The starting design is a nanobody that rests its framework, CDR2 and CDR3 against strands and loops of an FHA domain-containing protein from Verrucomicrobiota.

Target: MKLEERTARLVLICDRDDLVAHKLRNVTTIGRASLNHIVIDDPRVSAQHAIIARSADSYRLQDLHSTNGTRVNGRPVKEVELKDGDKILFGSVAAVFAGSCRVG

Starting nanobody: EVQLLESGGGLVQPGGSLRLSCAASGFTIGDSAMSWVRQAPGKGPEWVSGISAYGGITYYADSVQGRFTISRDNSKNTLYLQMNSLRAEDTAVYYCARPKDDGVFGIPLGLGDYSRGQGTLVTVSS

Predicted starting complex, target first:
């Protein structure tokens, strides 16, 4: 039985170990401003911080010239293809990319 | 000077197909991220599809995924949008757009941040 569609998720790790999973669209905007698809209410996150975009079965992250930058697996990025389990920092806010796989 | 000229629009029945073309001049289309943006009557612009400069990676809005295909022919300096299974809500003026940002792909960052042509009208009606 399939429990999930092939849609990837971004799992935010909030201040107190709270995990918030967000289903990714074909184009998902991320930032502090309320018009983003994923809103991160943290002063160290830019109003328009990053985009994650789907192409076929892969997802790419692009930093939108954010003030505090975006890191993937500890490295600053401007643009990168995401792999299942990649650890992301939007400024200082942690997230994990969960690719299109079944939860075991 | 950058110029973009869209063509191929017209009247088509629901379920039909159209292929839009965009002739580019003043730059090499393969070296730039490119997008299709549409504007329905009385509405704001909507990003439809993009193709990156690097590797030609293609991206689509949820509303057109599986129905539209973006491509380009570098030998003709021309961008294309193949539109299949057209619906009434696809009725719009379609614009070829070169994002102002030299980002890695044609994902929209703001609709005032790109060059575009005058557009080509697509009408989907019974």
């Amino acid at each position: 039985m399939k429990l999930e569609e092939r849609t990837a998720r971004l799992v935010l790790i909030c201040d107190r170990d709270d995990l918030v999973a967000h289903k990714l669209r074909n184009v998902t905007t991320i930032g502090r401003a309320s018009l983003n698809h994923i809103v991160i209410d943290d002063p160290r996150v830019s109003a328009q911080h990053a985009i994650i975009a789907r192409s076929a079965d892969s997802y790419r992250l692009q930093d939108l010239h954010s003030t505090n930058g975006t890191r993937v697996n500890g490295r600053p990025v401007k643009e990168v293809e995401l792999k299942d389990g990649d650890k992301i920092l939007f400024g200082s806010v942690a997230a994990v990319f969960a690719g299109s796989c079944r939860v075991g | 000077e950058v110029q973009l000229l869209e063509s191929g629009g017209g009247l088509v029945q629901p379920g039909g197909s159209l292929r839009l073309s965009c002739a580019a001049s003043g730059f090499t289309i393969g070296d730039s991220a490119m997008s299709w943006v549409r504007q329905a009557p009385g509405k704001g612009p909507e990003w439809v599809s993009g193709i990156s400069a690097y590797g030609g990676i293609t991206y689509y809005a949820d509303s057109v995924q599986g129905r539209f295909t973006i491509s380009r022919d570098n030998s003709k300096n021309t961008l294309y949008l193949q539109m299949n299974s057209l619906r009434a809500e696809d009725t719009a003026v379609y614009y070829c757009a070169r994002p102002k940002d030299d980002g890695v792909f044609g994902i929209p960052l703001g609709l005032g941040d790109y060059s575009r042509g005058q557009g080509t009208l697509v009408t989907v009606s019974s």

Numbering runs sequentially along each chain, without an antibody scheme. Framework W47 touches target V27, while binder Y60, D62 and Q65 hydrogen-bond to target N26. CDR2 lies along target A53 to S55 and R60, and CDR3 covers target V27, I51, A53, Q62, L64 and E79.

All structures and effects on binding here are computed, not measured. Each step mutates the parent, the best design so far.

## Step 1

What do Y59R in CDR2 and F105W, P108R and L109V in CDR3 do?

Prediction: They are expected to hurt greatly. The variant cannot be placed reliably. Y59 lay along target A53 to S55, and F105 and L109 covered partly nonpolar surface, so reshaping them while adding charge may spoil the fit.

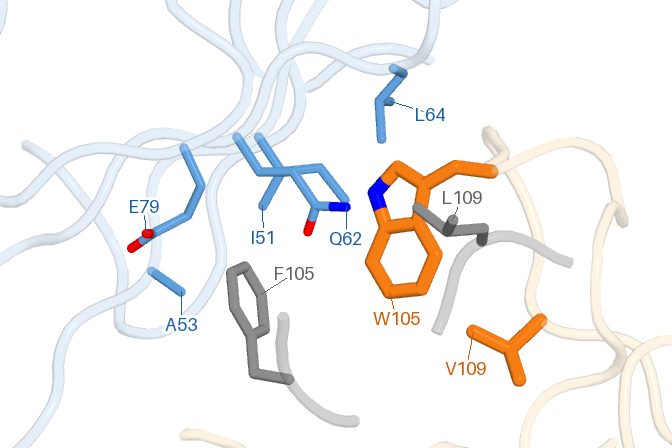
F105W and L109V overlaid on the parent's pose near target I51, A53 and L64, with old side chains gray, new ones orange and target residues blue. Dashes in these pictures mark polar contacts in a single prediction; some don't hold up in repeat predictions, and the text doesn't count them.

## Step 2

How do I57R in CDR2 and V104I, L111Y and G112A in CDR3 fare?

Prediction: Expected binding is about unchanged, so the parent stays. Y111 gains target L64, perhaps offset by R57 bringing positive charge beside target R60 and I104 leaving target E79.

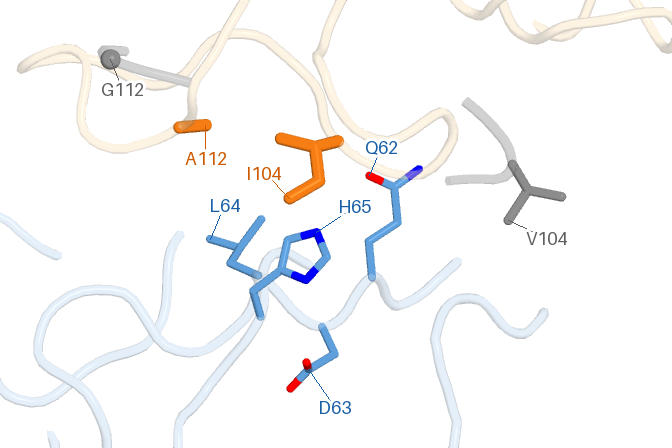
V104I and G112A near target Q62 to H65, with the parent overlaid on the new pose.

## Step 3

What if Y59W joins CDR3 mutations G103I, V104A and I107V?

Prediction: This is a poorer predicted binder. Its placement is uncertain, but shortening V104 and I107 could sacrifice their contacts with target E79 and V27.

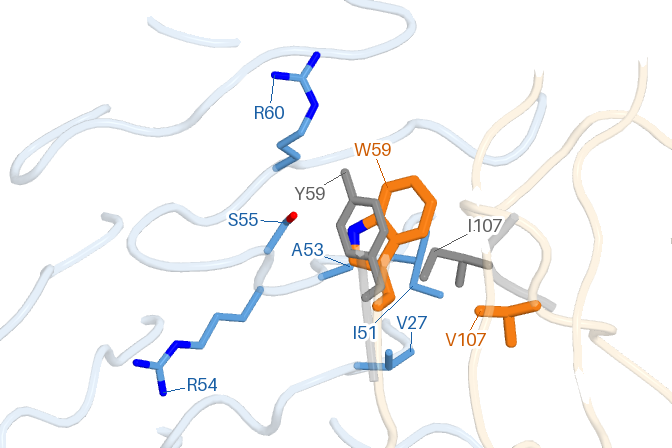
Y59W and I107V near target V27, A53 and R54.

## Step 4

What follows from Y59F with D101I, V104N and I107L in CDR3?

Prediction: Binding is predicted to weaken. Y59F removes only a hydroxyl from the ring beside target A53 to S55, but without a dependable pose the cause remains open.

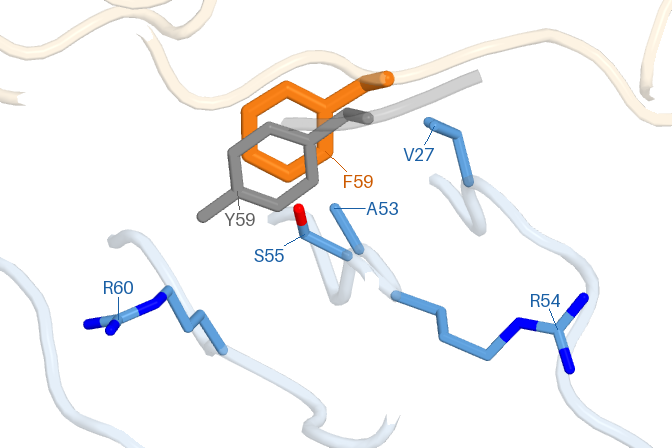
Y59F beside target A53, R54 and S55.

## Step 5

Do I57D, V104R and I107L change the picture?

Prediction: Modelled binding stays about level, and the parent is kept. R104 adds a backbone hydrogen bond to target E79, and L107 trades target V27 for I51 and A53. Meanwhile D57 loses target R60 and binder L109 loses target L64, plausibly cancelling the gains.

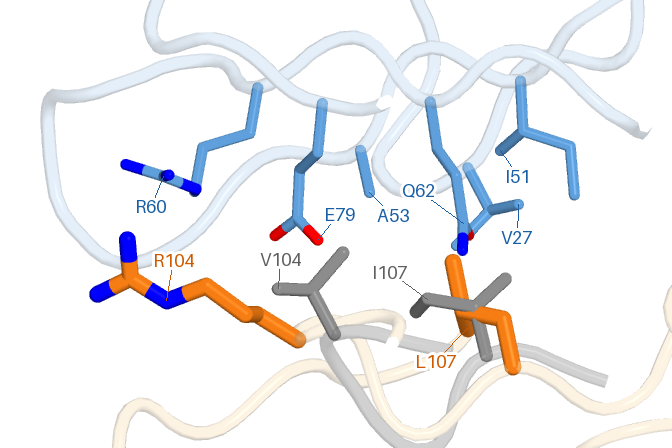
I107L and V104R near target I51, A53 and E79.

## Step 6

What about I57M, Y59V, D101S and L109F?

Prediction: A weaker binder is expected, with no trustworthy pose. Valine may cover less of the target strand than Y59 did, and a rigid ring may not fit where L109 met target I51 and L64.

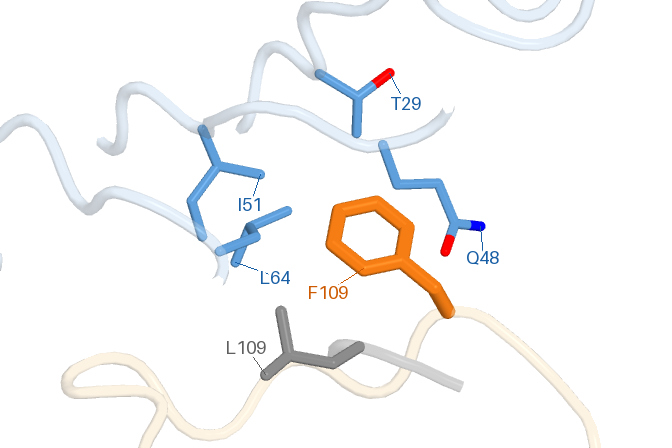
L109F near target T29, I51 and L64.

## Step 7

How does the design respond to I57F, G103F, V104I and I107L?

Prediction: The set is predicted to strengthen binding greatly, and the variant becomes the parent. Where glycine only grazed target Q62, F103 lies against Q62 and L64, probably burying more surface. F57 keeps target R60, whose flat, charged end can suit a ring. I104 and L107 lose their contacts, while binder F105 gains target V27 and leaves Q62. No mutation can be credited alone.

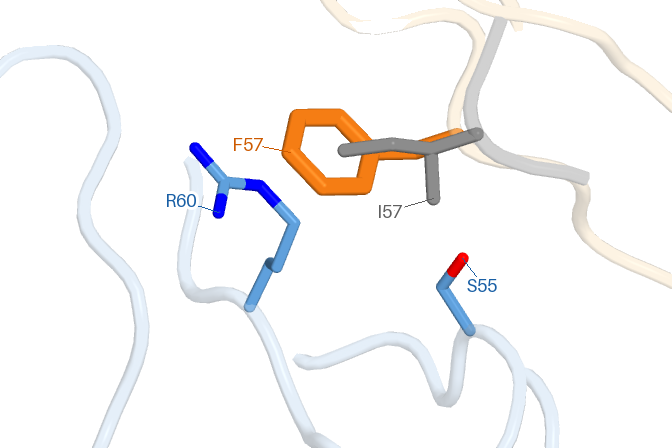
I57F beside target S55 and R60.

## Step 8

What happens with F103G, F105I and L109Q, all in CDR3?

Prediction: They are expected to hurt. G103 exchanges packing on target Q62 and L64 for a backbone hydrogen bond to Q62. I105 loses target A53, and polar Q109 leaves target I51. Reduced nonpolar coverage is a likely cause.

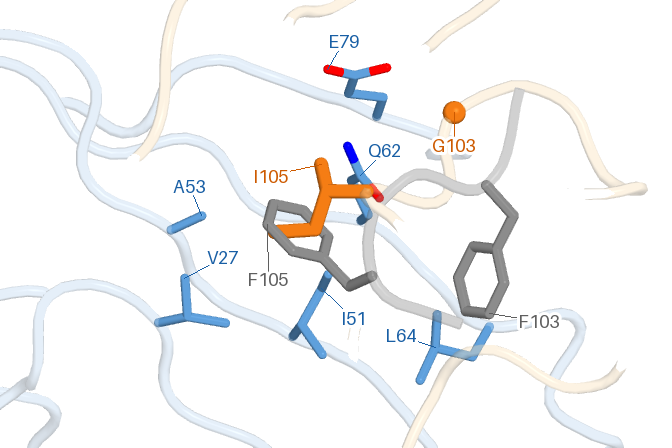
F105I and F103G near target I51, A53, Q62 and L64.

## Step 9

Where do F57Q, F105Y, L109H and L111H lead?

Prediction: The result is a far poorer predicted binder, with no settled pose. Every mutation adds polarity, which may be costly where F105 and L109 covered target V27, I51 and A53.

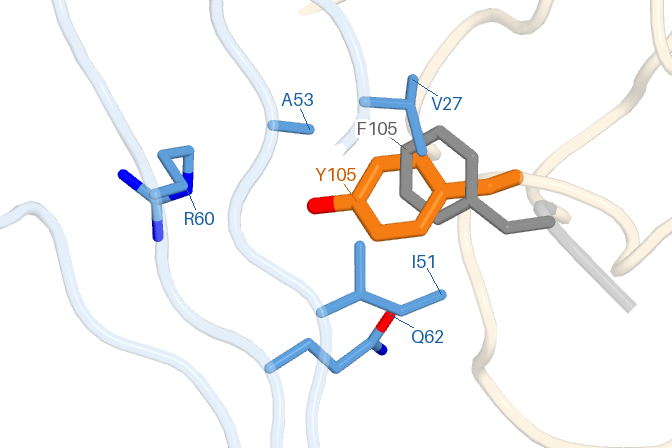
F105Y near target V27, I51 and A53.

## Step 10

What do D101G, P108V and Y114D do in CDR3?

Prediction: They are expected to help, and all carry forward into a new parent. V108 meets nonpolar target V27, whereas proline had no lasting contact, and binder L109 gains target Q48. Positions 101 and 114 still lack steady contacts, though they might influence the loop's shape.

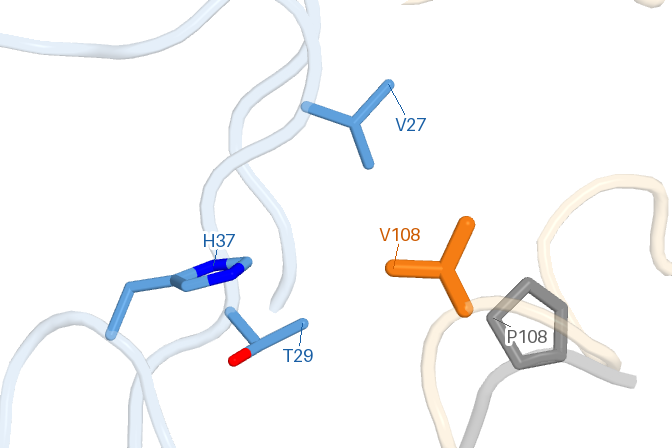
P108V near target V27, T29 and H37.

## Step 11

How do T58S and Y59H in CDR2 combine with F103R and F105Y?

Prediction: Binding is predicted to weaken sharply. The new contacts cannot be read reliably, but more polar groups may be ill suited where F103 met target L64 and F105 met target V27 and I51.

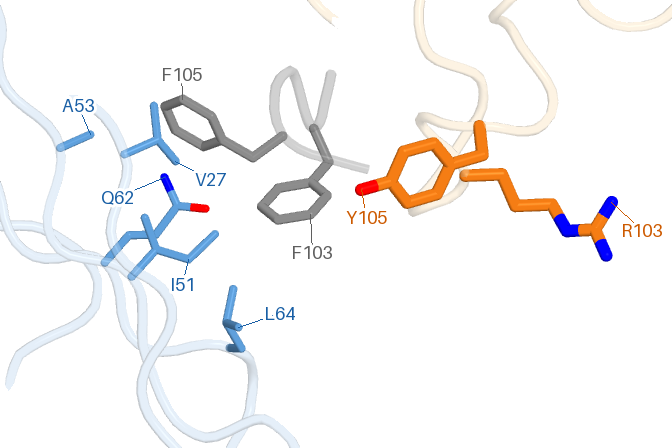
F105Y and F103R overlaid on the parent's pose near target V27, I51 and L64.

## Step 12

What is the effect of F105I, L109Q and L111Y?

Prediction: This is expected to be a much weaker binder. The pose shifts, and none of the new side chains holds the target. Binder I104 and L107 take over target I51 and V27, apparently without making up for the packing lost at binder positions 105, 108 and 109.

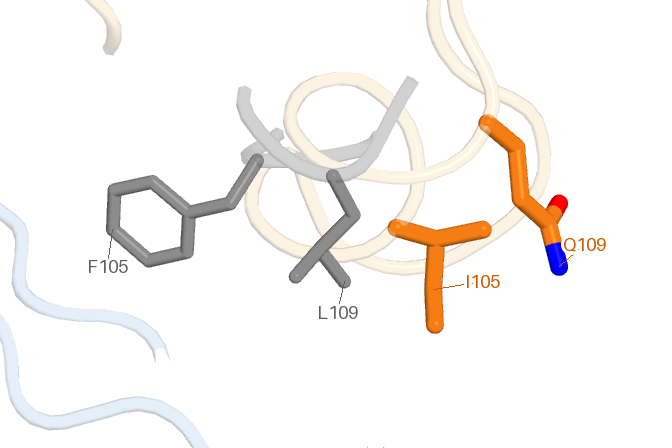
L109Q and F105I, with the parent overlaid on the new pose and no target residue near enough to draw.

## Step 13

What comes of F57D, T58Q and F105V?

Prediction: They are expected to hurt badly. Q58 retains the backbone hydrogen bond to target S55, but D57 leaves target R60 despite their opposite charges. V105 seems too small for the phenylalanine's nonpolar patch, and binder L109 loses target I51 and its bond to target Q48.

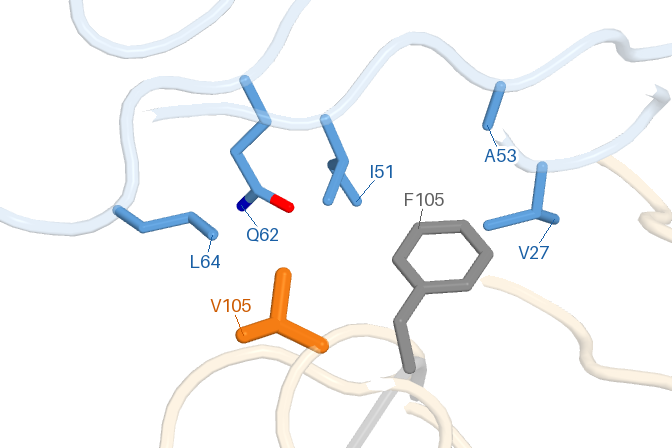
F105V near target V27, I51 and A53.

## Step 14

How do F57V, F103Y and L109Y compare with the parent?

Prediction: They give a much poorer predicted binder. V57 loses target R60, Y103 moves from target Q62 and L64 to H65, and Y109 drops the backbone hydrogen bond to target Q48. A new hydrogen bond to H65 apparently cannot compensate.

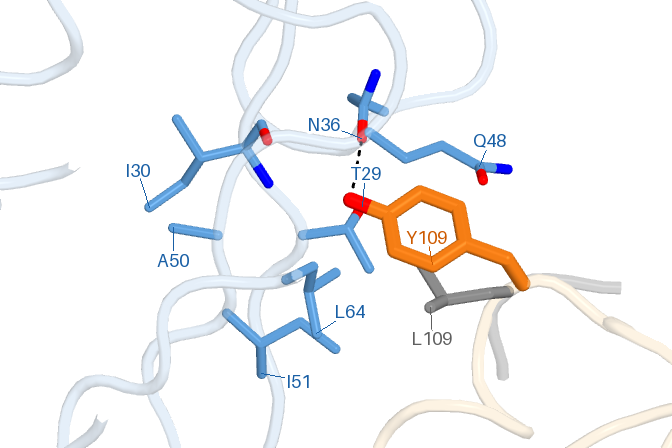
L109Y near target Q48, I51 and L64.

## Step 15

What changes with F57L, T58I, F105W and L109F?

Prediction: These are predicted to weaken binding. CDR2 keeps its contacts, and W105 adds a hydrogen bond to target Q62. However, F109 abandons target Q48, I51 and L64 for V27, which binder V108 loses, suggesting that the larger rings crowd the loop.

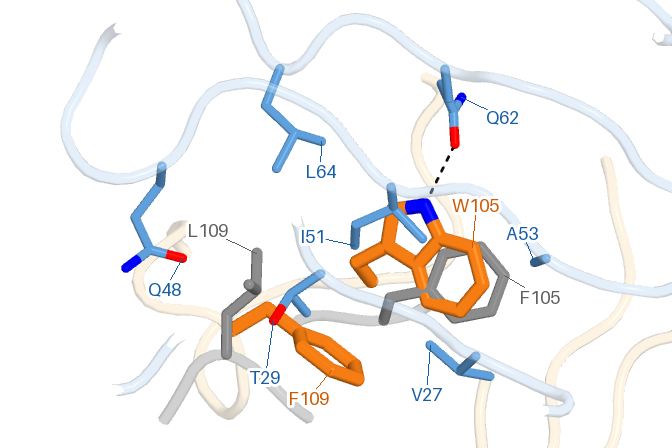
F105W and L109F near target V27, Q48, I51 and Q62.

## Step 16

What if F103G, F105I and L109Q come with G106E in CDR3?

Prediction: A stronger binder is expected, and it becomes the parent. Positions 103 and 109 give up their packing, but I105 moves onto target Q62 and L64, with a backbone hydrogen bond to Q62. Binder I104 gains target I51, A53 and R60. E106 only brushes target Q62, so the contrast with step 8 could reflect its effect on loop shape, the mutations from step 10, or both.

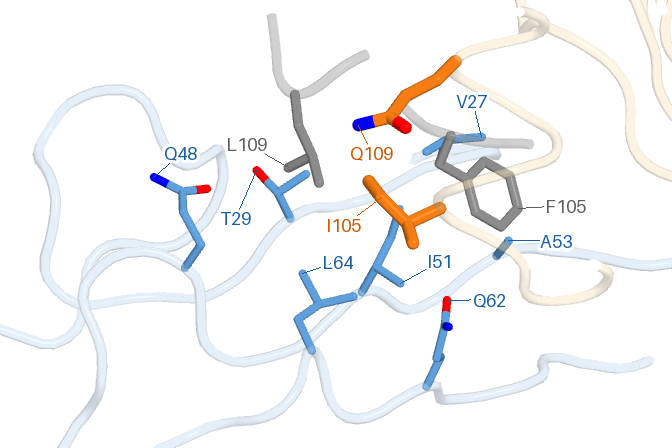
F105I and L109Q near target I51, Q62 and L64.

## What the target wants

The best design comes from step 16. It has a confidently modelled interface and is a far better predicted binder than the start, carrying I57F, D101G, V104I, F105I, G106E, I107L, P108V, L109Q and Y114D.

Final nanobody: EVQLLESGGGLVQPGGSLRLSCAASGFTIGDSAMSWVRQAPGKGPEWVSGISAYGGFTYYADSVQGRFTISRDNSKNTLYLQMNSLRAEDTAVYYCARPKGDGIIELVQGLGDDSRGQGTLVTVSS

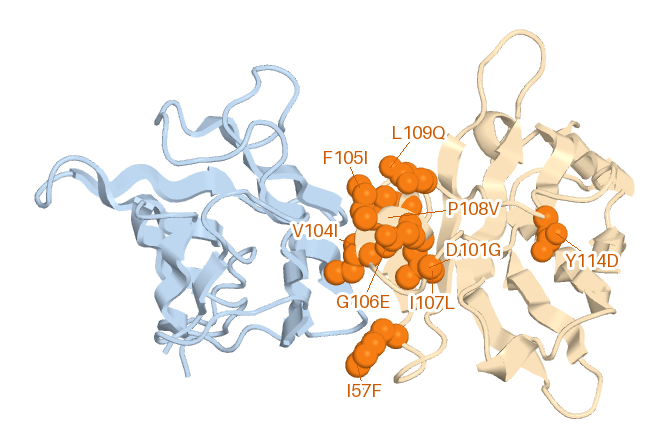
The final complex, with the target pale blue, the binder pale orange and side chains that differ from the start as orange spheres.

The predictions favor nonpolar CDR3 side chains over target V27, I51, A53 and L64, supplied here by binder I104, I105 and V108, together with backbone hydrogen bonds to target Q62. In CDR2, they favor aromatic F57 against target R60 and Y59 along target A53 to S55, with binder position 58 forming a backbone bond to S55. Framework contacts with target N26 and V27 persist, though they were never tested by mutation.

The predictions argue against replacing Y59, although it always changed alongside other residues. They also discourage shrinking CDR3's packing residues or making them polar unless the loop repacks well. Covering the target's nonpolar patch appears to matter more than adding an isolated hydrogen bond.